Side-chain changes in a minibinder against a DUF3052 family protein

Target, a DUF3052 family protein or one domain of it: MTVARKMQIPDASTVVVLGAPADVDLEISGDCVVVSDPADAAQARAVVSFLVRAADLDDVAGPAISAAREDRLAWIAYPKARQLGTDLNRDVLAGLVEIRGARPVRSVSINGVWSALRFRPL

Starting binder: DEDEDEDEDEEEDEEEEKVLKELLKEGAKLGITSKADIIEFMMARMRAEYENDKAQGLTNMTDEEFDFMLAMQAKRYERIFKKLEKKQ

Modelled complex:
Amino acid sequence: MTVARKMQIPDASTVVVLGAPADVDLEISGDCVVVSDPADAAQARAVVSFLVRAADLDDVAGPAISAAREDRLAWIAYPKARQLGTDLNRDVLAGLVEIRGARPVRSVSINGVWSALRFRPL
Amino acid sequence: DEDEDEDEDEEEDEEEEKVLKELLKEGAKLGITSKADIIEFMMARMRAEYENDKAQGLTNMTDEEFDFMLAMQAKRYERIFKKLEKKQ
């Protein structure tokens, strides 16, 4: 099963991917439109933000949080335990996002470095 | 959606268990002998990094948000150490 399928990303949709490292492949279907401009996130079917540090949450994952609050497909990816200098884990990320009005509903592993949480409205 | 993957949660905890075991071993060499002292050491390091970033204008995280994050981390470490104690 592809990462995009685990992340419930539908075919033939616009997907905004923010902050993804060059070596990460989400295996998004070729009939999707994949863009990396946060200005496009308000109209996207799905938003995926890659976040390393809690301090960058609003700048990097703000579009994903907005999508989650509007009940569009929203994921925030974070590094697995102590990789990439992260200060995040599942509990910390979930708590910080709940302050901003979205709750975690699903967890996936992207690869050996990255995990992701899906968020929906409170 | 109610479908959280508990196997993913347990795997993340197990990775952190390994790190904390290593810190306990290194801490013993430096006279740090308890889980409470290891947690305090980890929290102090995170606070020092935050204060340095704040002094340089490199973070917009408020003191209140940082304190919340730190409390969540302390609870996570306590949970993990409790699991380690049960395994021994």
């Amino acid at each position: 099963m592809t990462v995009a399928r685990k992340m419930q990303i539908p075919d033939a949709s616009t997907v905004v991917v923010l902050g993804a490292p060059a070596d990460v492949d989400l295996e998004i279907s070729g009939d999707c439109v994949v863009v990396s401009d946060p200005a496009d996130a308000a109209q996207a079917r799905a938003v995926v933000s890659f976040l390393v540090r809690a301090a960058d949450l609003d700048d990097v994952a703000g579009p994903a949080i907005s999508a989650a609050r509007e009940d569009r497909l929203a994921w925030i990816a974070y590094p697995k335990a102590r990789q990439l200098g992260t200060d995040l884990n599942r509990d910390v990320l979930a708590g910080l996002v709940e302050i901003r009005g979205a709750r975690p509903v699903r967890s996936v592993s992207i690869n050996g470095v990255w995990s992701a949480l899906r968020f929906r409205p409170l | 959606d109610e479908d959280e993957d508990e196997d993913e949660d347990e795997e993340e905890d197990e990775e952190e268990e390994k790190v904390l075991k290593e810190l306990l071993k290194e801490g013993a060499k430096l006279g740090i002998t308890s889980k409470a002292d290891i947690i305090e050491f980890m929290m102090a390091r995170m606070r020092a990094e935050y204060e340095n970033d704040k002094a340089q204008g490199l973070t917009n995280m408020t003191d209140e948000e940082f304190d919340f994050m730190l409390a969540m981390q302390a609870k996570r470490y306590e949970r993990i150490f409790k699991k380690l104690e049960k395994k021994q």

The target site includes a helix from R90 to R100, helical A54 and A55, loop residues between K80 and N89, and strands carrying Y78, S107 and S115. The binder approaches with its acidic N-terminal tail, first helix and third helix. All structures and binding outcomes here are computed predictions, untested by experiment. Each mutant is built on and compared with the template, the best design so far. Residues belong to the binder unless marked as the target's.

D5->E + E12->K + E15->L + D53->Y, modelled against the target, gives a large loss in affinity. No reliable bound arrangement emerges. Of the four original residues, only E12 makes substantial contact, hydrogen bonding to target Y78 and the backbone of target R90. Reversing its charge near that arginine is a plausible cause.

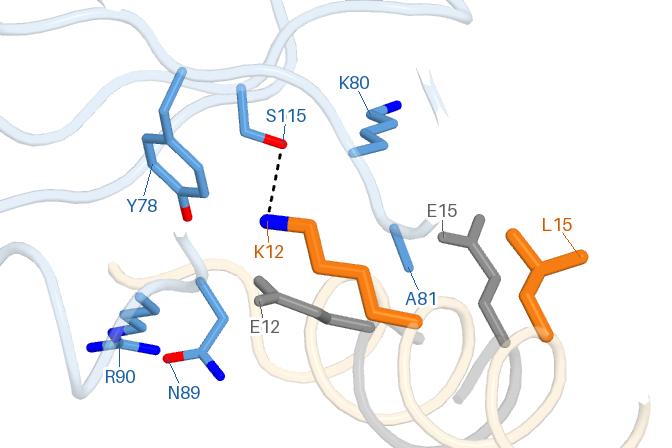
E12->K and E15->L near target Y78, K80 and R90, with old side chains gray, new ones orange and target residues blue. Here and below, any dashes link polar atoms that lie close in one sampled model; the description keeps to bonds found in a majority of the models.

The mutant D5->S + R45->S + F68->Y + M69->Q is predicted to be strongly affinity-reducing. Again the binder cannot be placed with confidence. In the third helix, F68 rests on target G95, L96 and I99, and M69 on target D87 and V92. Adding polar groups against this largely nonpolar patch may outweigh relieving the repulsion between R45 and target R82.

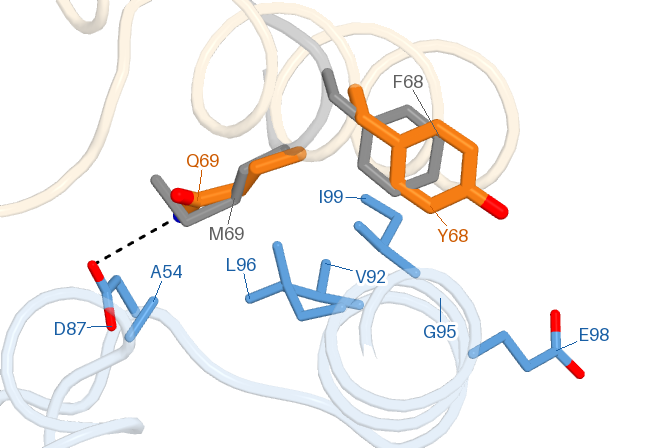
F68->Y and M69->Q beside target V92, G95, L96 and I99.

E4->S + E65->D + L70->V + R76->H is worth a look, because it greatly improves predicted binding. In the third helix, H76 trades arginine's salt bridge with target D91 for hydrogen bonds and packing with both target N89 and D91, suggesting that a compact polar ring fits well. D65 keeps the salt bridge to target R100, while S4 and V70 contribute little contact. No change is isolated, and all four enter the template.

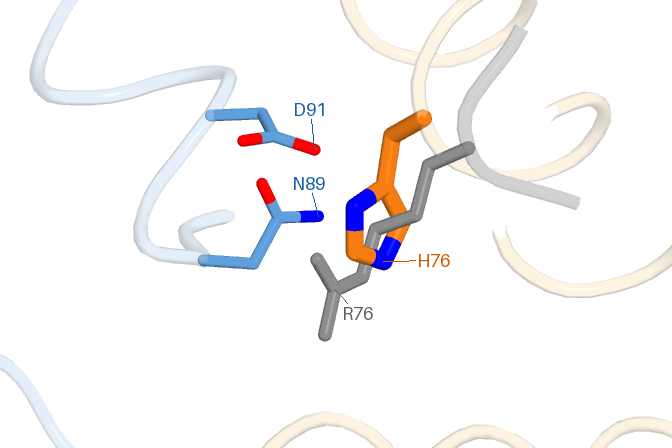
R76->H beside target N89 and D91.

With D5->E + D9->R + E15->K, predicted binding suffers badly. In the tail, D9 forms a salt bridge with target R90 and a hydrogen bond with target S107. R9 instead puts positive charge beside that arginine, and D13 loses its bridge to it too. A new bridge from E5 to the same arginine apparently cannot compensate.

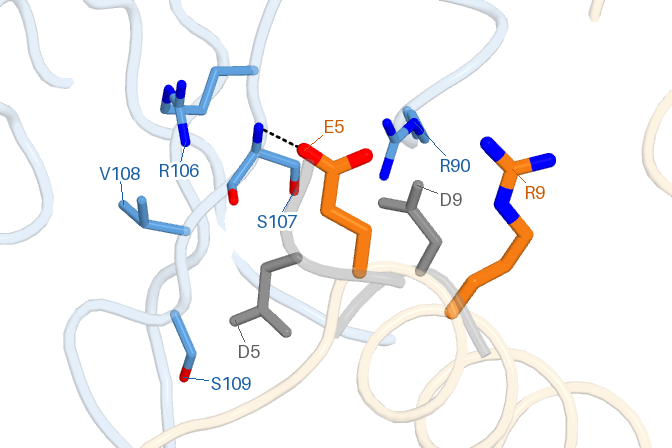
D5->E and D9->R near target R90 and S107.

D5->L + E8->M + Q73->W shows a loss in computed affinity. W73, in the third helix, spreads over target D87, L88, N89 and V92 but lacks glutamine's hydrogen bond to target N89. M8 likewise gives up a hydrogen bond to target S115. Extra packing, including that of L5, seems a poor exchange for these polar links.

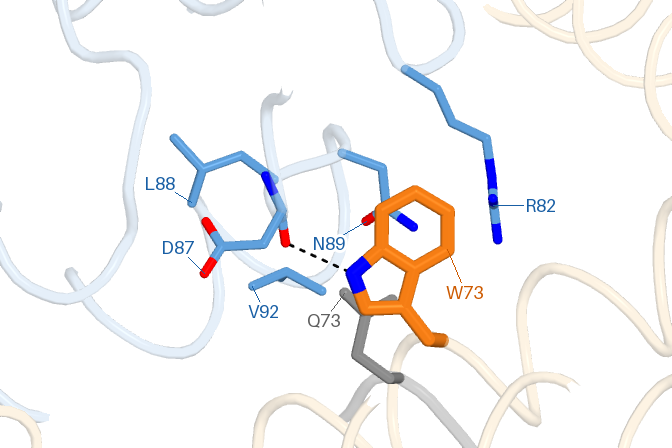
Q73->W against target D87, L88, N89 and V92.

The mutant E2->R + V19->G + D65->S + H76->R is classed by prediction as strongly affinity-reducing. The model finds no dependable placement. The changes remove the side chain resting on target R82, the acid paired with target R100 and the histidine bonded to target N89 and D91. Any of these could matter.

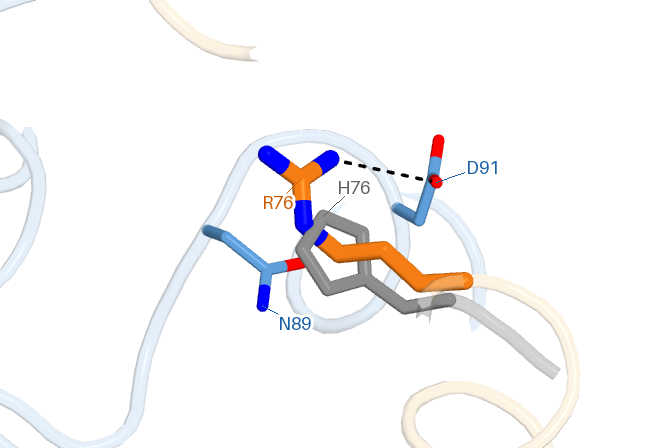
H76->R near target N89 and D91.

V19->S + E49->Q + R79->M deserves a look, because it severely impairs modelled binding. M79, in the third helix, cannot keep arginine's salt bridge to target D91, and S19 only grazes target R82, where valine packs. The bridge may be worth more than the repulsion R79 meets from target R90.

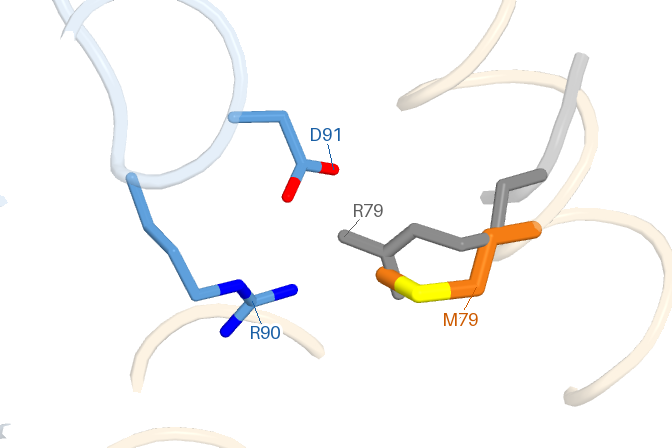
R79->M beside target R90 and D91.

As for E12->W + E49->D + M69->F, predicted binding suffers greatly. F69 reaches more target surface than methionine, touching A54, D87, V92 and L96. However, W12 loses glutamate's hydrogen bonds to target Y78 and R90, and D9 loses its bond to target S107. The disrupted polar network is a likelier culprit than the added packing.

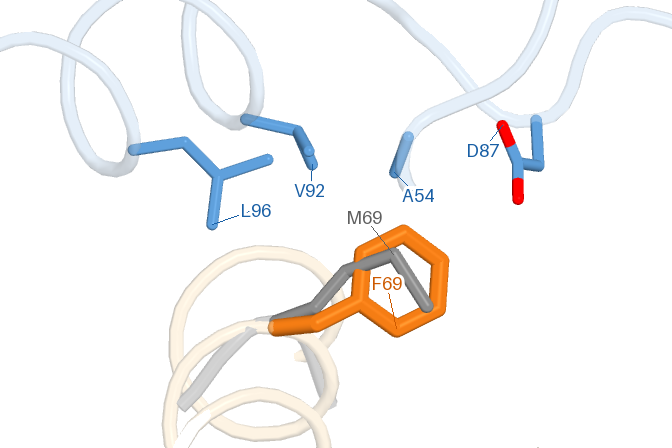
M69->F against target A54, D87, V92 and L96.

E8->Q + E15->R + F68->T, assessed against the target, gives a predicted gain in affinity. The binder shifts. R15, in the first helix, lies against target A81 and Q83, while D9 leaves target R90 to pair with target K80. Q8 loses contact, and the smaller T68 still touches target G95 and L96. The benefit may lie in the overall repositioning, and all three changes are carried forward.

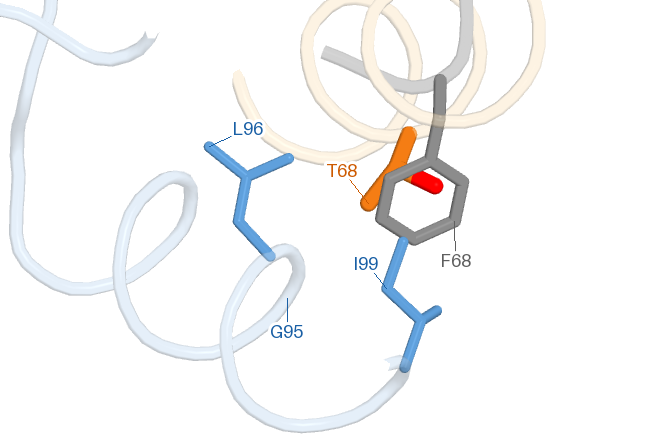
F68->T beside target G95, L96 and I99.

The mutant E16->D + V19->D + M61->L + A74->E is predicted to be affinity-enhancing. Where valine only packs against target R82, D19 forms a salt bridge and also touches target A81. That charge pairing is an attractive explanation, though it is not tested alone. L61 keeps methionine's contacts with target A54 and A55, and R15 now hydrogen bonds to the backbone of target G112. This mutant becomes the template.

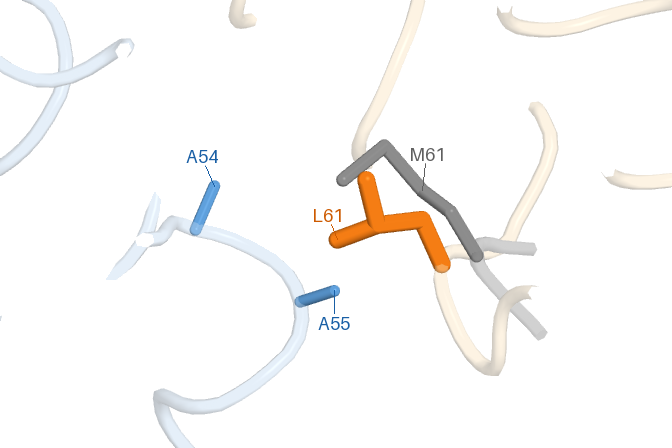
M61->L against target A54 and A55.

E12->D + D16->K + L23->E + Q73->R merits a look, because it sharply impairs predicted binding. No trustworthy complex results. The shorter D12 may struggle to span target Y78 and R90, E23 replaces a leucine lying on target R82, and R73 replaces an amide bonded to target D87 and N89. Their effects cannot be separated.

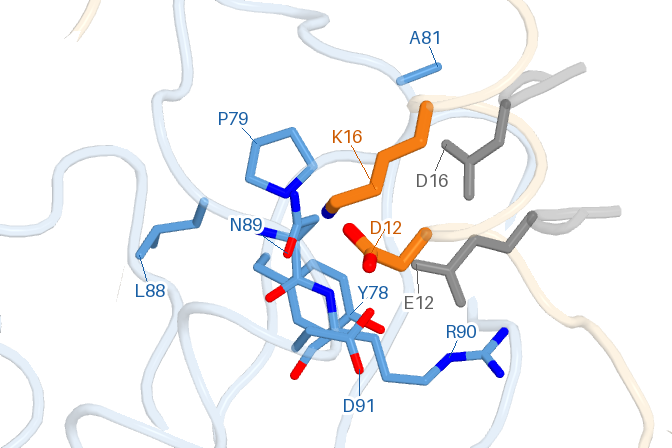
E12->D and D16->K near target Y78, A81 and R90, with the mutant laid onto the earlier design's pose.

With D13->R + D16->E + D19->S, modelled binding suffers. The first helix gives up salt bridges to target R90, from D13, and target R82, from D19. S19 still hydrogen bonds to the latter, and E22 picks up a bridge to it, but these seem incomplete substitutes.

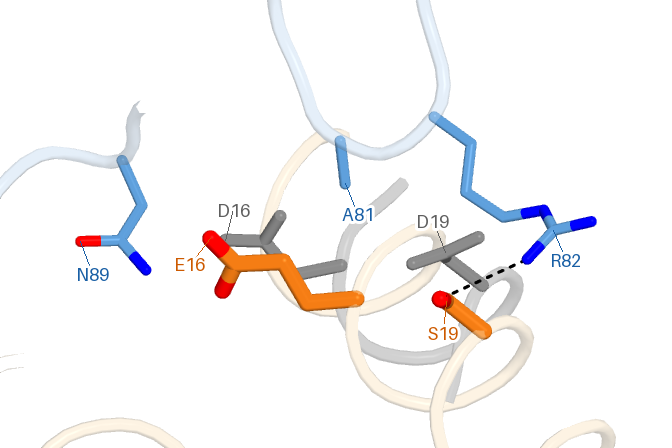
D19->S and D16->E near target A81 and R82.

D9->N + L23->M + D65->S brings a large loss in computed affinity. N9 rests on target R90, abandoning aspartate's hydrogen bond to target S115, and M23 loses contact with target R82. S65 offers target R100 only a hydrogen bond in place of a salt bridge. Neutralizing acids against this basic site probably contributes.

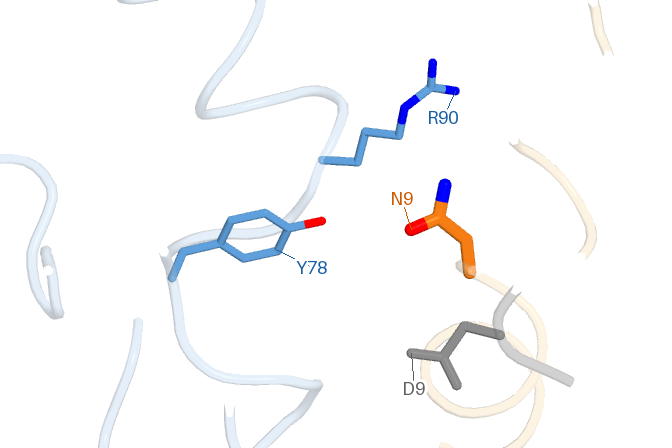
D9->N near target Y78 and R90, with the old binder laid onto the new pose.

The mutant E12->D + L61->P + D65->G + M69->I is predicted to be strongly affinity-reducing. One methylene shorter, D12 keeps the hydrogen bond to target Y78 but loses the bridge to target R90. P61 only brushes target A55, G65 makes no lasting contact, and I69 holds only target L96, where methionine also reaches target A54, D87 and V92. Lost reach is a plausible common thread.

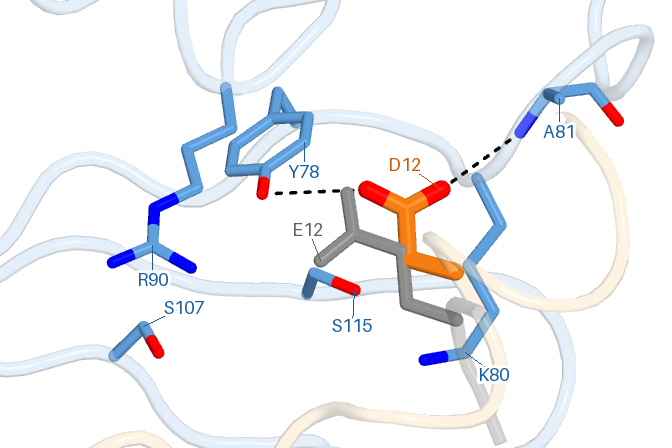
E12->D near target Y78, K80 and R90.

E12->L + L61->E + Q73->E + R79->Q is worth a look, because it greatly impairs predicted binding. The binder docks differently, with E61 paired to target R90, E73 against target R106, and L12 and Q79 out of contact. Removing polar anchors from both contacting helices may leave too little to hold the original arrangement.

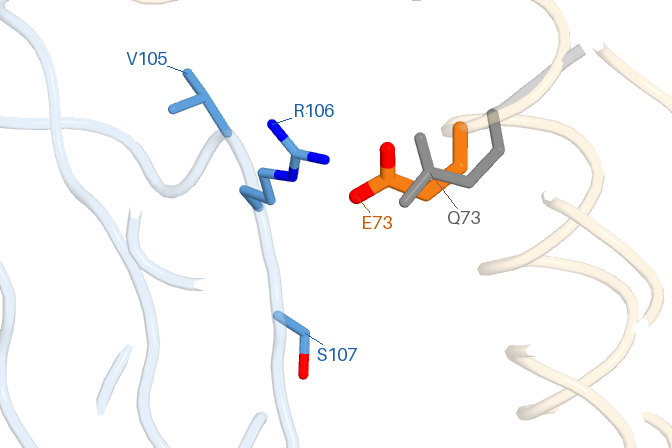
Q73->E near target V105, R106 and S107, with the old binder laid onto the new pose.

On the matter of D1->N + S4->E + D65->V, predicted binding suffers. N1 and E4, near the tail's tip, only skim target R106. V65 loses the salt bridge to target R100 and most of aspartate's contact with target L96. With the other changes so peripheral, this is the clearest hint that position 65 needs an acid.

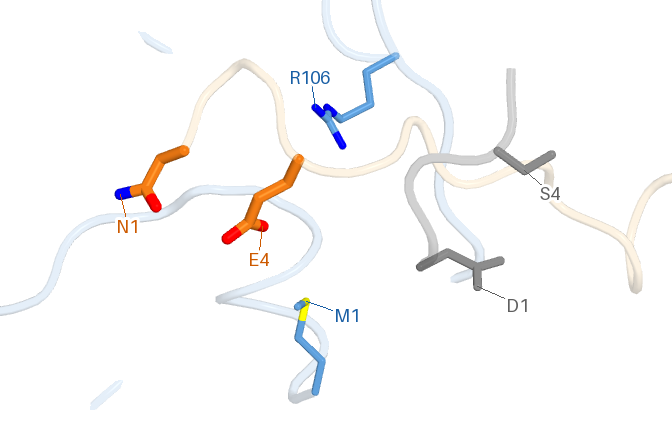
D1->N and S4->E near target M1 and R106, with the old binder laid onto the new pose.

E12->R + R15->A + M69->I + Y77->L, modelled against the target, gives a large loss in affinity. R12 turns attraction to target R90 into repulsion, and A15 cannot reach target K80 or G112. I69 again covers less than methionine, keeping target V92 and L96. Both charge and fit appear to deteriorate.

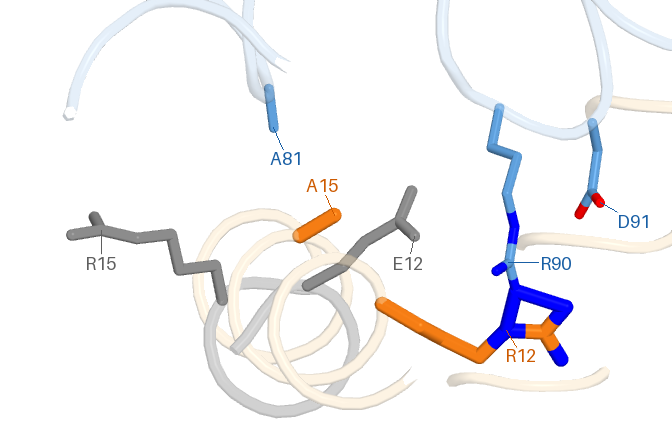
E12->R and R15->A near target A81 and R90, with the old binder laid onto the new pose.

The mutant E12->I + R15->F + K75->A is classed by prediction as affinity-reducing. The binder shifts, I12 loses glutamate's contacts and A75 loses lysine's contact with target D91. F15 still lies on target K80, but its ring cannot replace arginine's hydrogen bond to the backbone of target G112. Nonpolar groups seem ill suited here.

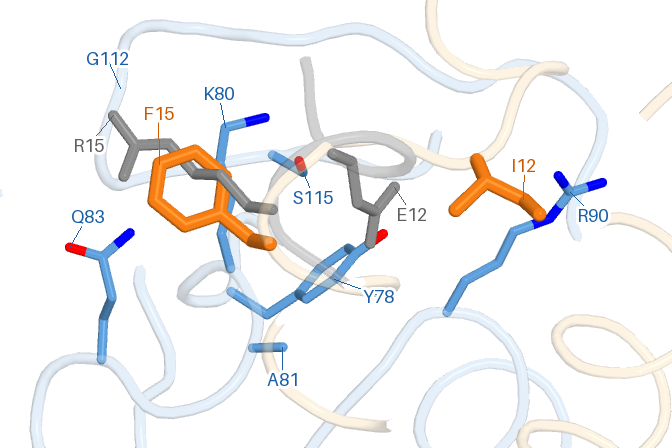
R15->F and E12->I near target Y78, K80, R90 and G112.

E12->V + R15->M + N60->W + E64->L deserves a look, because it severely impairs predicted binding. The binder slips, leaving V12 out of contact and M15 against target A81. In the loop before the third helix, W60 replaces a hydrogen bond to the backbone of target A55 with packing, while L64 stays on target I99. Once more, lost polar links probably go uncompensated.

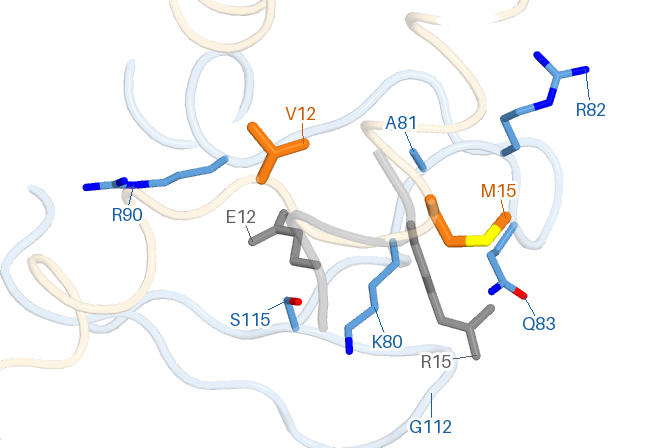
R15->M and E12->V near target A81, R90 and G112.

The best design overall is the template completed by E16->D + V19->D + M61->L + A74->E. It has a confidently modelled interface and is predicted to bind far better than the starting binder.

Final binder: DEDSDEDQDEEEDERDEKDLKELLKEGAKLGITSKADIIEFMMARMRAEYENDKAQGLTNLTDEDFDTMVAMQEKHYERIFKKLEKKQ

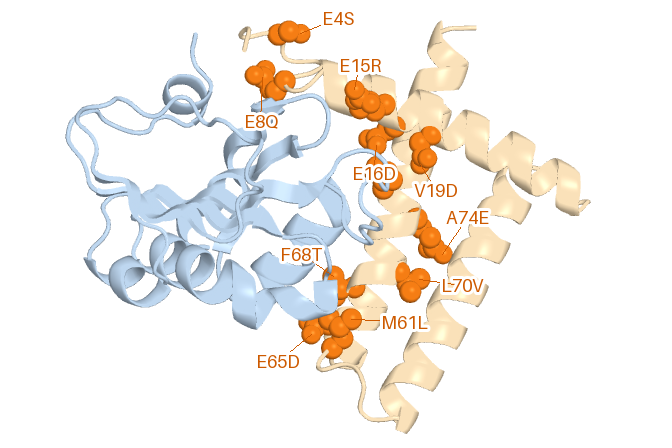
The final complex, with the target pale blue, the binder pale orange and side chains that differ from the start as orange spheres.

The predictions favor acids facing this target's basic residues: E11 at target K80, E12 and D13 at target R90, D19 at target R82 and D65 at target R100. Glutamate at position 12 also reaches target Y78, and every mutant replacing it fares worse, though always alongside other changes. Nearby, D9 hydrogen bonds to target S115, and R15 to the backbone of target G112.

Along the third helix, the predictions favor polar Q73 and H76 around target D87, N89 and D91, with positive R79 pairing with target D91. Flexible, nonpolar M69 covers target V92 and L96, small T68 suffices at target G95 and I99, and L61 and L23 cover target A54 and A55 and target R82, respectively. They argue against positive charge at positions 9, 12 and 13, removing the acid at 65, shortening the side chains at 12 and 69, and trading hydrogen bonds or salt bridges for hydrophobic bulk.